Client: My target is the sulfurtransferase complex subunit TusC, from Gammaproteobacteria.

Target sequence: MKTLTFLARQAPFGSSSAKACLDMVLASAVFEQQVNYVFMDDGVWQLVRGHAPEGIGAKNVMAALQALELYGVEHIYALEESLTERQLTQAHLQIPVRLCSRAELSALVQSSDVVTAL

Starting minibinder: RRRRRLERIAQQFLKIFNILLDQAREFPLRNGRGATERTRRRSRRYQIAIRRVYRIIVRFLRRREIR

This is the structural model for those sequences.
């Protein structure tokens, strides 16, 4: 068993990186790996409720995020700095996440066997 | 440079892919012949997940060529 940390850094619009990251997270959870799913930078926009009307790709990503716990993904984080920079709070988010500092993010990265940023 | 960024992403996905492949290979060998129904369901889930990961990697490699 490995600890795999995914840094989701892209908004859900204009690219498929958000979807690719999500698909890799779900696949890793199926293989019973420990997954840390970290939203930072523009990736925090994936978490925002009612943020965008419908783009097909963005809608699929945002809908699937609500089922993460059911897929066994229990360690979901958002970088507090990235939320503050965008004037976002927990109230804006469609799912509960654990807020983390830069120091906590660094500790997560250092304890991980693989870190992938998208 | 978009091309280098996509290549780095694909390399990380391949690293993860190899970790998942090693888990899948080790698991069937430990269960041996005469696998239980629970073991067969797990193997099917692994196969589906591996194919999804492979398709993701191929998509990123194709984007490198197109973009």
């Amino acid at each position: 068993m490995k600890t795999l940390t995914f840094l989701a850094r892209q908004a859900p619009f204009g690219s498929s990186s958000a979807k690719a990251c999500l698909d890799m997270v779900l696949a890793s959870a199926v293989f019973e790996q420990q997954v840390n799913y970290v939203f930072m930078d523009d990736g925090v926009w994936q978490l925002v409720r009612g943020h965008a009307p419908e783009g097909i790709g963005a809608k699929n990503v945002m809908a699937a995020l609500q089922a993460l716990e059911l897929y066994g993904v229990e360690h979901i984080y958002a970088l507090e700095e990235s939320l503050t920079e965008r004037q976002l709070t927990q109230a804006h988010l469609q799912i509960p996440v654990r807020l983390c500092s830069r120091a906590e993010l660094s500790a997560l990265v250092q304890s991980s066997d693989v870190v992938t940023a998208l | 440079r978009r091309r280098r960024r996509l290549e780095r992403i694909a390399q990380q996905f391949l690293k993860i892919f190899n970790i998942l492949l090693d888990q899948a290979r080790e698991f069937p060998l430990r269960n041996g012949r005469g696998a239980t129904e629970r073991t067969r369901r797990r193997s099917r889930r692994y196969q589906i997940a591996i194919r999804r990961v492979y398709r993701i990697i191929v998509r990123f490699l194709r984007r490198r060529e197109i973009r």

Consultant: The structures and effects I describe come from prediction, not measurement, and real binding may differ.

Client: What does Leu20Tyr/Arg63Gln do in the binder?

Consultant: Leu20, in helix 1, packs against target Phe31, while Arg63, in helix 2, hydrogen-bonds to target Ser16. The predicted effect is negative. The design has no reliable placement, and either substitution could be responsible.

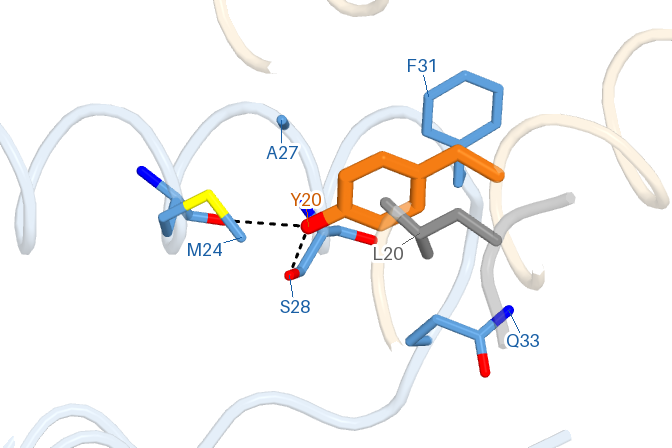
Leu20Tyr near target Ala27, Ser28 and Phe31, with the old side chain gray, the new orange and target residues blue. Here and below, any dashes link polar atoms that lie close in one sampled model; the text follows the consensus of the predictions, so the two can differ.

Client: And Leu20Trp/Val53Ile?

Consultant: Leu20 meets target Phe31, and Val53, in helix 2, rests on target Met24. This is a poorer predicted binder, with an uncertain position. Both replacements are larger, so crowding is possible.

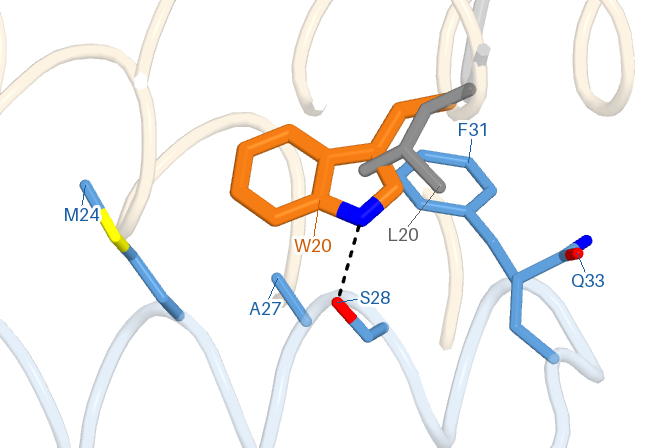
Leu20Trp beside target Ala27, Ser28 and Phe31.

Client: What about Gln12Leu alone?

Consultant: Gln12, in helix 1, lies against Thr116 on a target strand. The substitution is predicted to weaken binding, and no dependable pose emerges. A polar amide may suit threonine's hydroxyl better than leucine does.

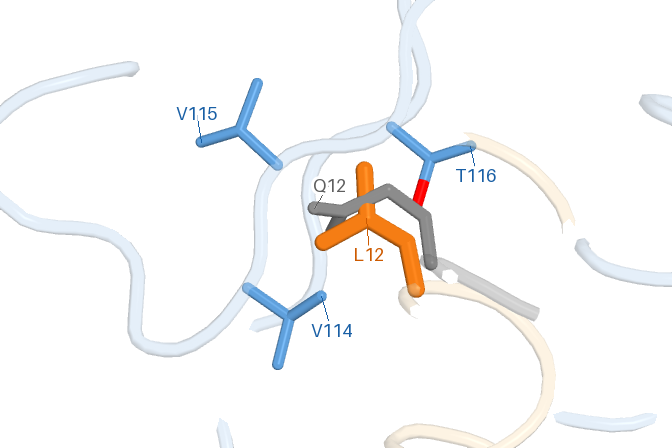
Gln12Leu near target Val114, Val115 and Thr116.

Client: How does Phe13Leu/Ile19Leu fare?

Consultant: Both sit in helix 1, Phe13 against target Met24, Thr116 and Leu118, and Ile19 against target Lys2. The modelled interaction gets weaker. Without a trustworthy pose, I cannot separate their effects.

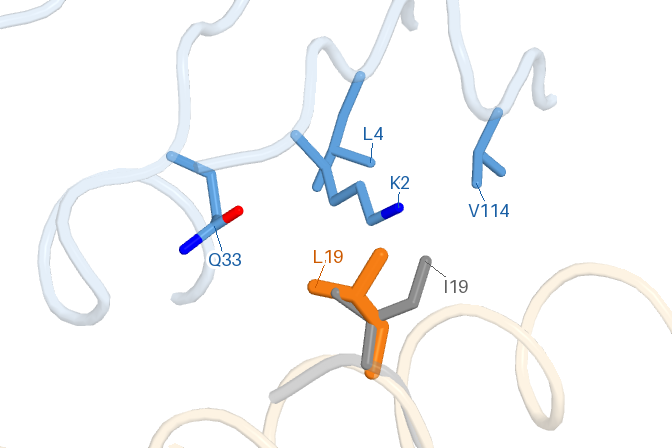
Ile19Leu near target Lys2, Gln33 and Val114.

Client: What happens with Tyr46Leu?

Consultant: Tyr46, in helix 2, covers target Val30 and Phe31. Replacing it with leucine is predicted to be deleterious, leaving the docking unresolved. A shorter, purely nonpolar side chain may fit poorly so near the target's acidic Glu32.

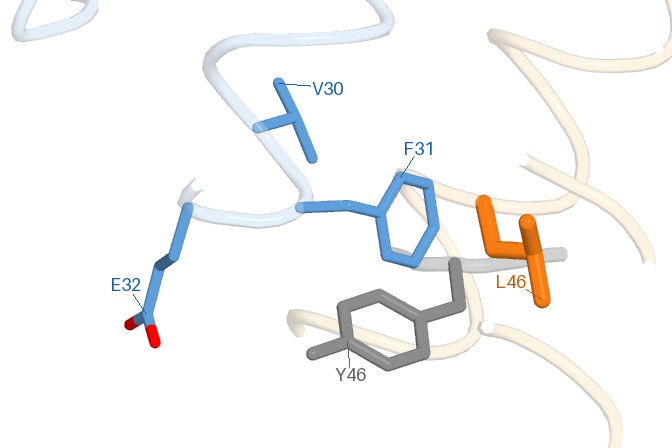
Tyr46Leu beside target Val30, Phe31 and Glu32.

Client: And Ile19Lys/Ile50His?

Consultant: Ile19 touches target Lys2, and Ile50, in helix 2, touches target Phe31. The predicted effect is negative, with no settled binding mode. Lysine might repel Lys2, or histidine might be too polar for the aromatic contact.

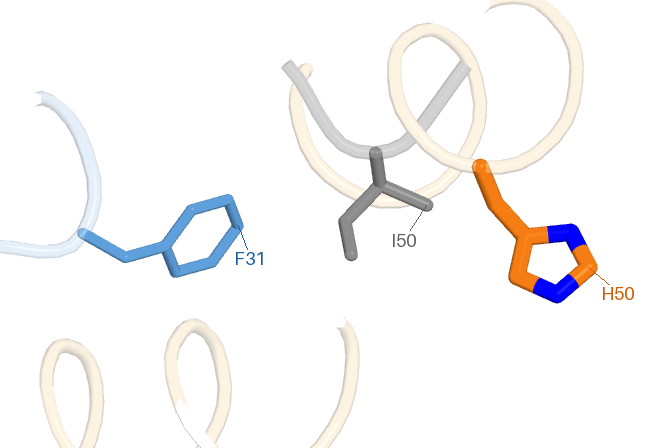
Ile50His beside target Phe31, overlaid on the parent's pose.

Client: What of Arg42Gln/Ile56Leu?

Consultant: In helix 2, Arg42 grazes target Glu32, and Ile56 lies on target Asp23 and Met24. The pair is predicted to be neutral. Gln42 hydrogen-bonds to the backbone of target Val30, and Leu56 adds target Ala20 to its contacts, but without a net gain. The starting design remains the parent sequence.

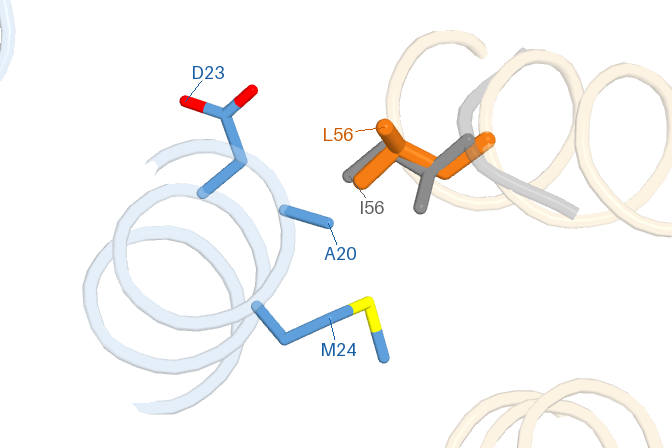
Ile56Leu against target Ala20, Asp23 and Met24.

Client: How about Ile16Ala/Gln23Pro?

Consultant: In helix 1, Ile16 nestles against target Phe6, Met24 and Val114, while Gln23 meets target Phe31. The design is a poorer predicted binder and cannot be placed reliably. Alanine may leave a hydrophobic gap, and proline may distort the helix.

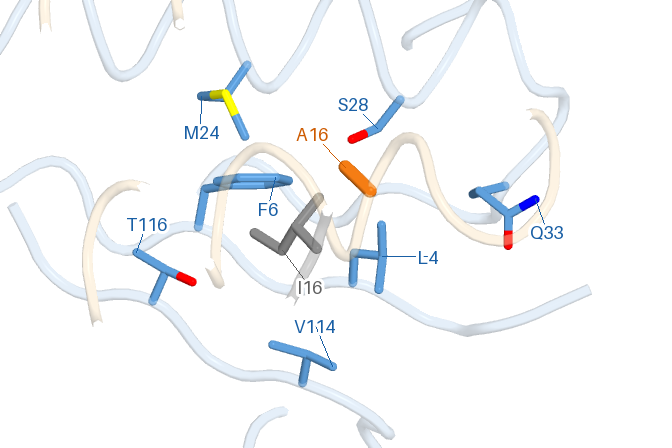
Ile16Ala near target Phe6, Met24 and Val114, overlaid on the parent's pose.

Client: What does Tyr46Arg/Val53Leu give?

Consultant: Tyr46 contacts target Val30 and Phe31, and Val53 contacts target Met24. The modelled interaction gets stronger, so this becomes the parent sequence. Arg46 keeps the Phe31 contact and forms a salt bridge with target Glu32, while Leu53 lies on target Ala27.

The binder also shifts. Its Gln12 gains target Met24 and a hydrogen bond to Thr116, its Phe13 trades target Thr116 and Leu118 for Asp23, and its Ile16 leaves target Val114. Arginine offers reach and charge that leucine lacks at position 46, which may help, although Leu53 could contribute too.

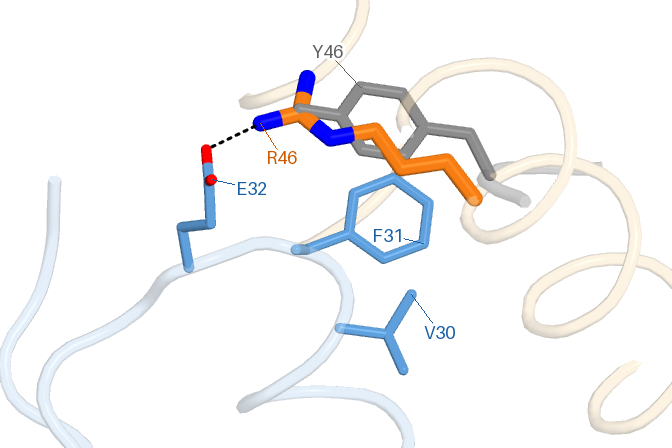
Tyr46Arg beside target Val30, Phe31 and Glu32.

Client: From that parent, what does Phe27Ile do?

Consultant: Phe27, in the binder's loop, only brushes target Met1. Predicted binding is essentially unchanged, and the parent sequence stays. Ile27 makes no lasting contact, though binder Arg46 gains a hydrogen bond to the backbone of target Phe31. Position 27 seems peripheral.

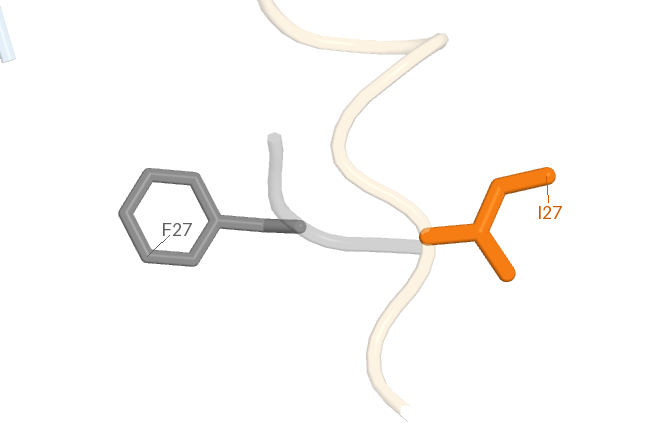
Phe27Ile, with the old binder overlaid on the new pose and no target residue near enough to draw.

Client: And Leu20Ile/Phe27Trp?

Consultant: Leu20 now sits against target Ala27, Ser28 and Phe31, while Phe27 skims target Met1. The predicted effect is strongly negative, and the pose becomes uncertain. Isoleucine branches close to the backbone and may fit this helical surface badly, but the bulky tryptophan could also be responsible.

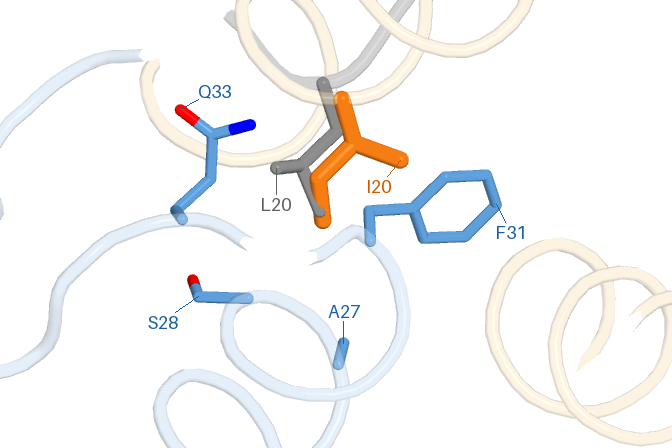
Leu20Ile beside target Ala27, Ser28 and Phe31.

Client: What about Ile19Met/Ala24Tyr?

Consultant: Ile19 now rests on target Val114, and Ala24, also in helix 1, lightly touches target Phe31. This is a much poorer predicted binder, lacking a credible placement. Tyrosine may need more room than is available, or flexible methionine may pack less well.

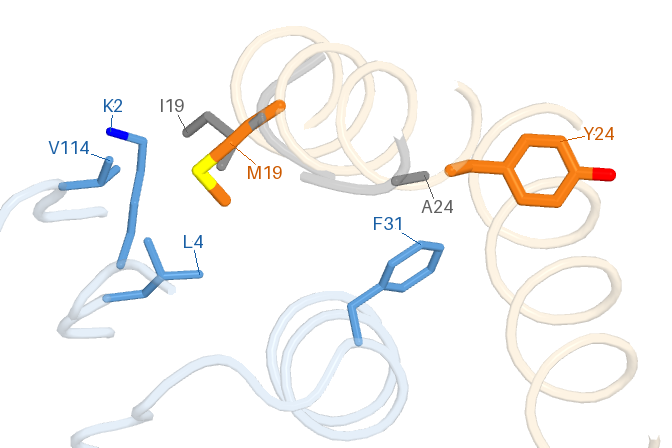
Ile19Met/Ala24Tyr near target Lys2, Phe31 and Val114.

Client: How does Arg42Lys fare?

Consultant: In this parent, Arg42 forms a salt bridge with target Glu32. The substitution is predicted to be beneficial and is carried forward. Lys42 keeps the bridge and also packs against Glu32, while binder Gln23 picks up target Lys2. The charge is the same, so lysine's slimmer end may simply fit better.

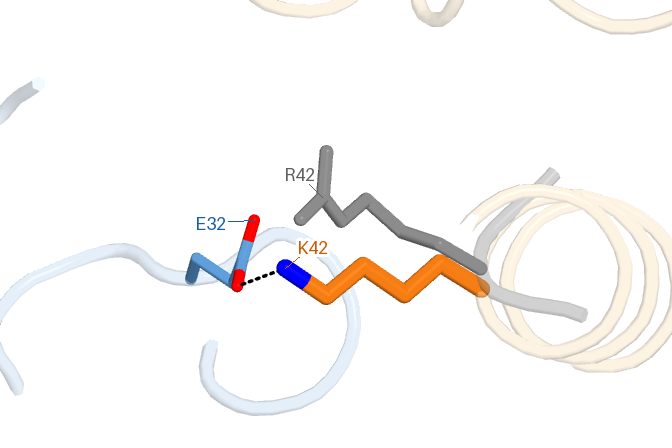
Arg42Lys beside target Glu32.

Client: What happens with Ile9Leu/Leu20Val?

Consultant: Ile9, in helix 1, has only glancing contacts, including target Ser16, Ala20 and Met24. Leu20 spans target Ala27, Ser28 and Phe31. The pair is predicted to weaken binding greatly.

Leu9 settles on target Ala20, but Val20 retains only Phe31. Binder Ile19 moves from target Val114 to Lys2 and Gln33. Binder Gln23 turns to target Phe31, losing Lys2 and its hydrogen bond to the Met1 backbone. Valine may be too short to fill leucine's space, though its effect is not isolated.

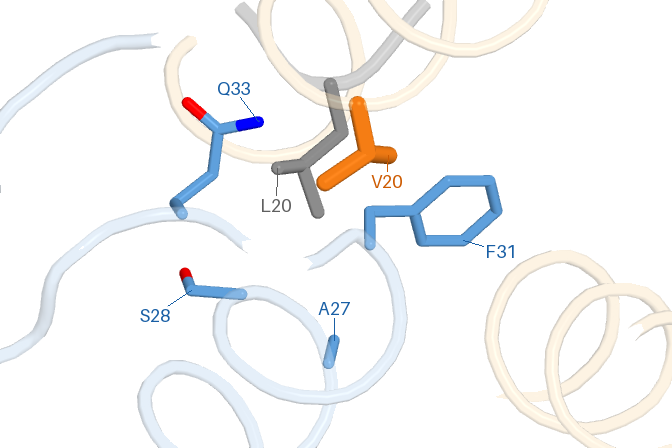
Leu20Val beside target Ala27, Ser28 and Phe31.

Client: And Phe13Leu/Ile56Leu?

Consultant: Phe13 lies across target Ala20, Asp23 and Met24, and Ile56 touches Asp23. The result is a better predicted binder and the new parent sequence. Leu13 keeps only Met24, and Leu56 stays on Asp23. Binder Ile9 and Phe60 gain target Ser16, and Leu53 gains target Met24, while Gln23 loses target Lys2.

Removing the ring may let both helices settle closer. Neither substitution earns the credit alone, and each appears in an earlier pair that brings no gain, so context seems to matter.

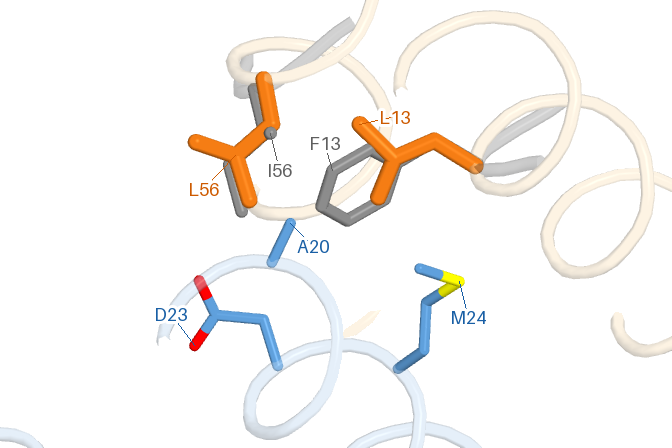
Phe13Leu/Ile56Leu against target Ala20, Asp23 and Met24.

Client: What does Arg5Glu/Thr36Ser do?

Consultant: Arg5, early in helix 1, just reaches target Ser17, while Thr36, in the loop, has no persistent contact. The modelled interaction gets weaker. Glu5 hydrogen-bonds to target Ser15, Ser36 stays clear, and binder Lys42 packs against target Glu32. However, binder Gln23 loses its bond to the target Met1 backbone, which may outweigh those gains.

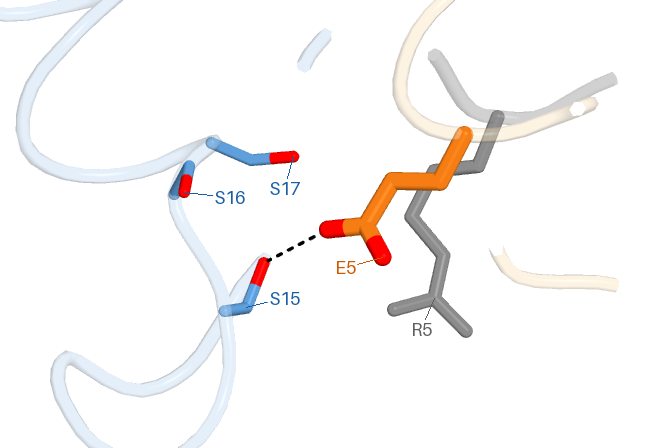
Arg5Glu near target Ser15, Ser16 and Ser17.

Client: And Arg5Glu/Phe60Tyr?

Consultant: Arg5 grazes target Ser17, and Phe60, in helix 2, rests on target Ser16. This pair is predicted to be deleterious. Glu5 hydrogen-bonds to target Ser15 and Ser17, and Tyr60 keeps Ser16, but binder Gln23 again loses its bond to Met1. Glu5 is common to both designs, suggesting that anchoring this end of the helix may cost contact at the other.

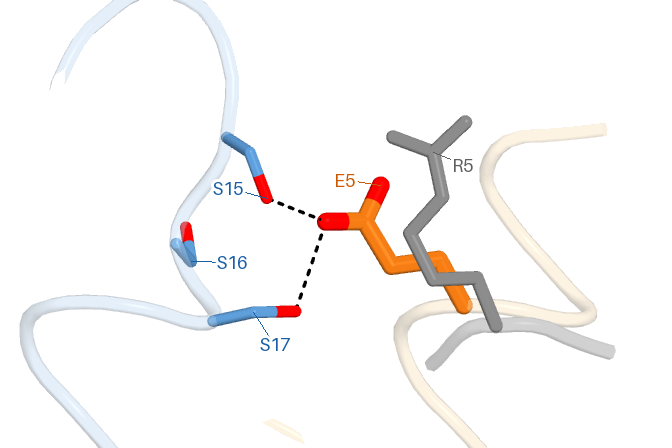
Arg5Glu beside target Ser15, Ser16 and Ser17.

Client: Which design is best overall?

Consultant: The one carrying Phe13Leu/Arg42Lys/Tyr46Arg/Val53Leu/Ile56Leu. It is a far better predicted binder than the start, with a confidently modelled interface.

Its sequence: RRRRRLERIAQQLLKIFNILLDQAREFPLRNGRGATERTRRKSRRRQIAIRRLYRLIVRFLRRREIR

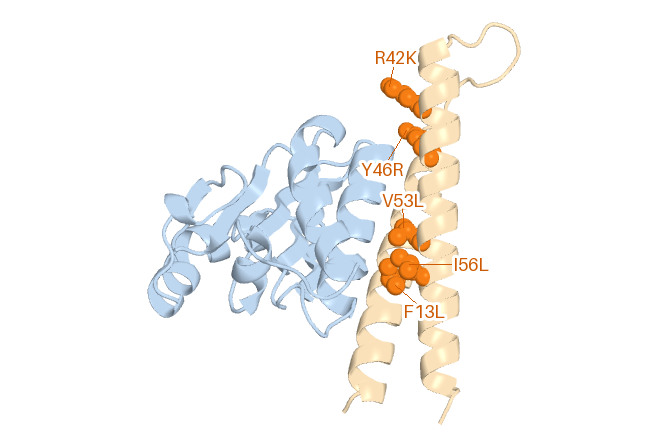
The final complex, with the target pale blue, the binder pale orange and substituted side chains as orange spheres.

Client: What does this target want from a binder?

Consultant: The predictions favor an aliphatic core over the target's helical face. Binder Leu13, Ile16 and Leu53 cover target Met24, while Leu20, Ala24, Ala49 and Ile50 surround target Ala27 and Phe31. Alongside, binder Ile19 rests on target Val114, Leu56 on Asp23, and Ile9 and Phe60 on Ser16.

At the edges, they favor long polar side chains. Binder Lys42 and Arg46 pair with target Glu32, and Arg52 with target Asp23, despite the like charge of target Lys19 nearby. Binder Gln12 lies on target Thr116, while Arg8, Lys15 and Gln23 hydrogen-bond to the target backbone at Ala117, Val115 and Met1, respectively.

The clearest thing to avoid is leucine at binder position 12 or 46, each unfavorable alone in the starting design. On evidence from paired substitutions only, the predictions also argue against replacing Leu20 or Ile19, shrinking Ile16, enlarging Ala24, or placing proline at 23, histidine at 50 or glutamate at 5.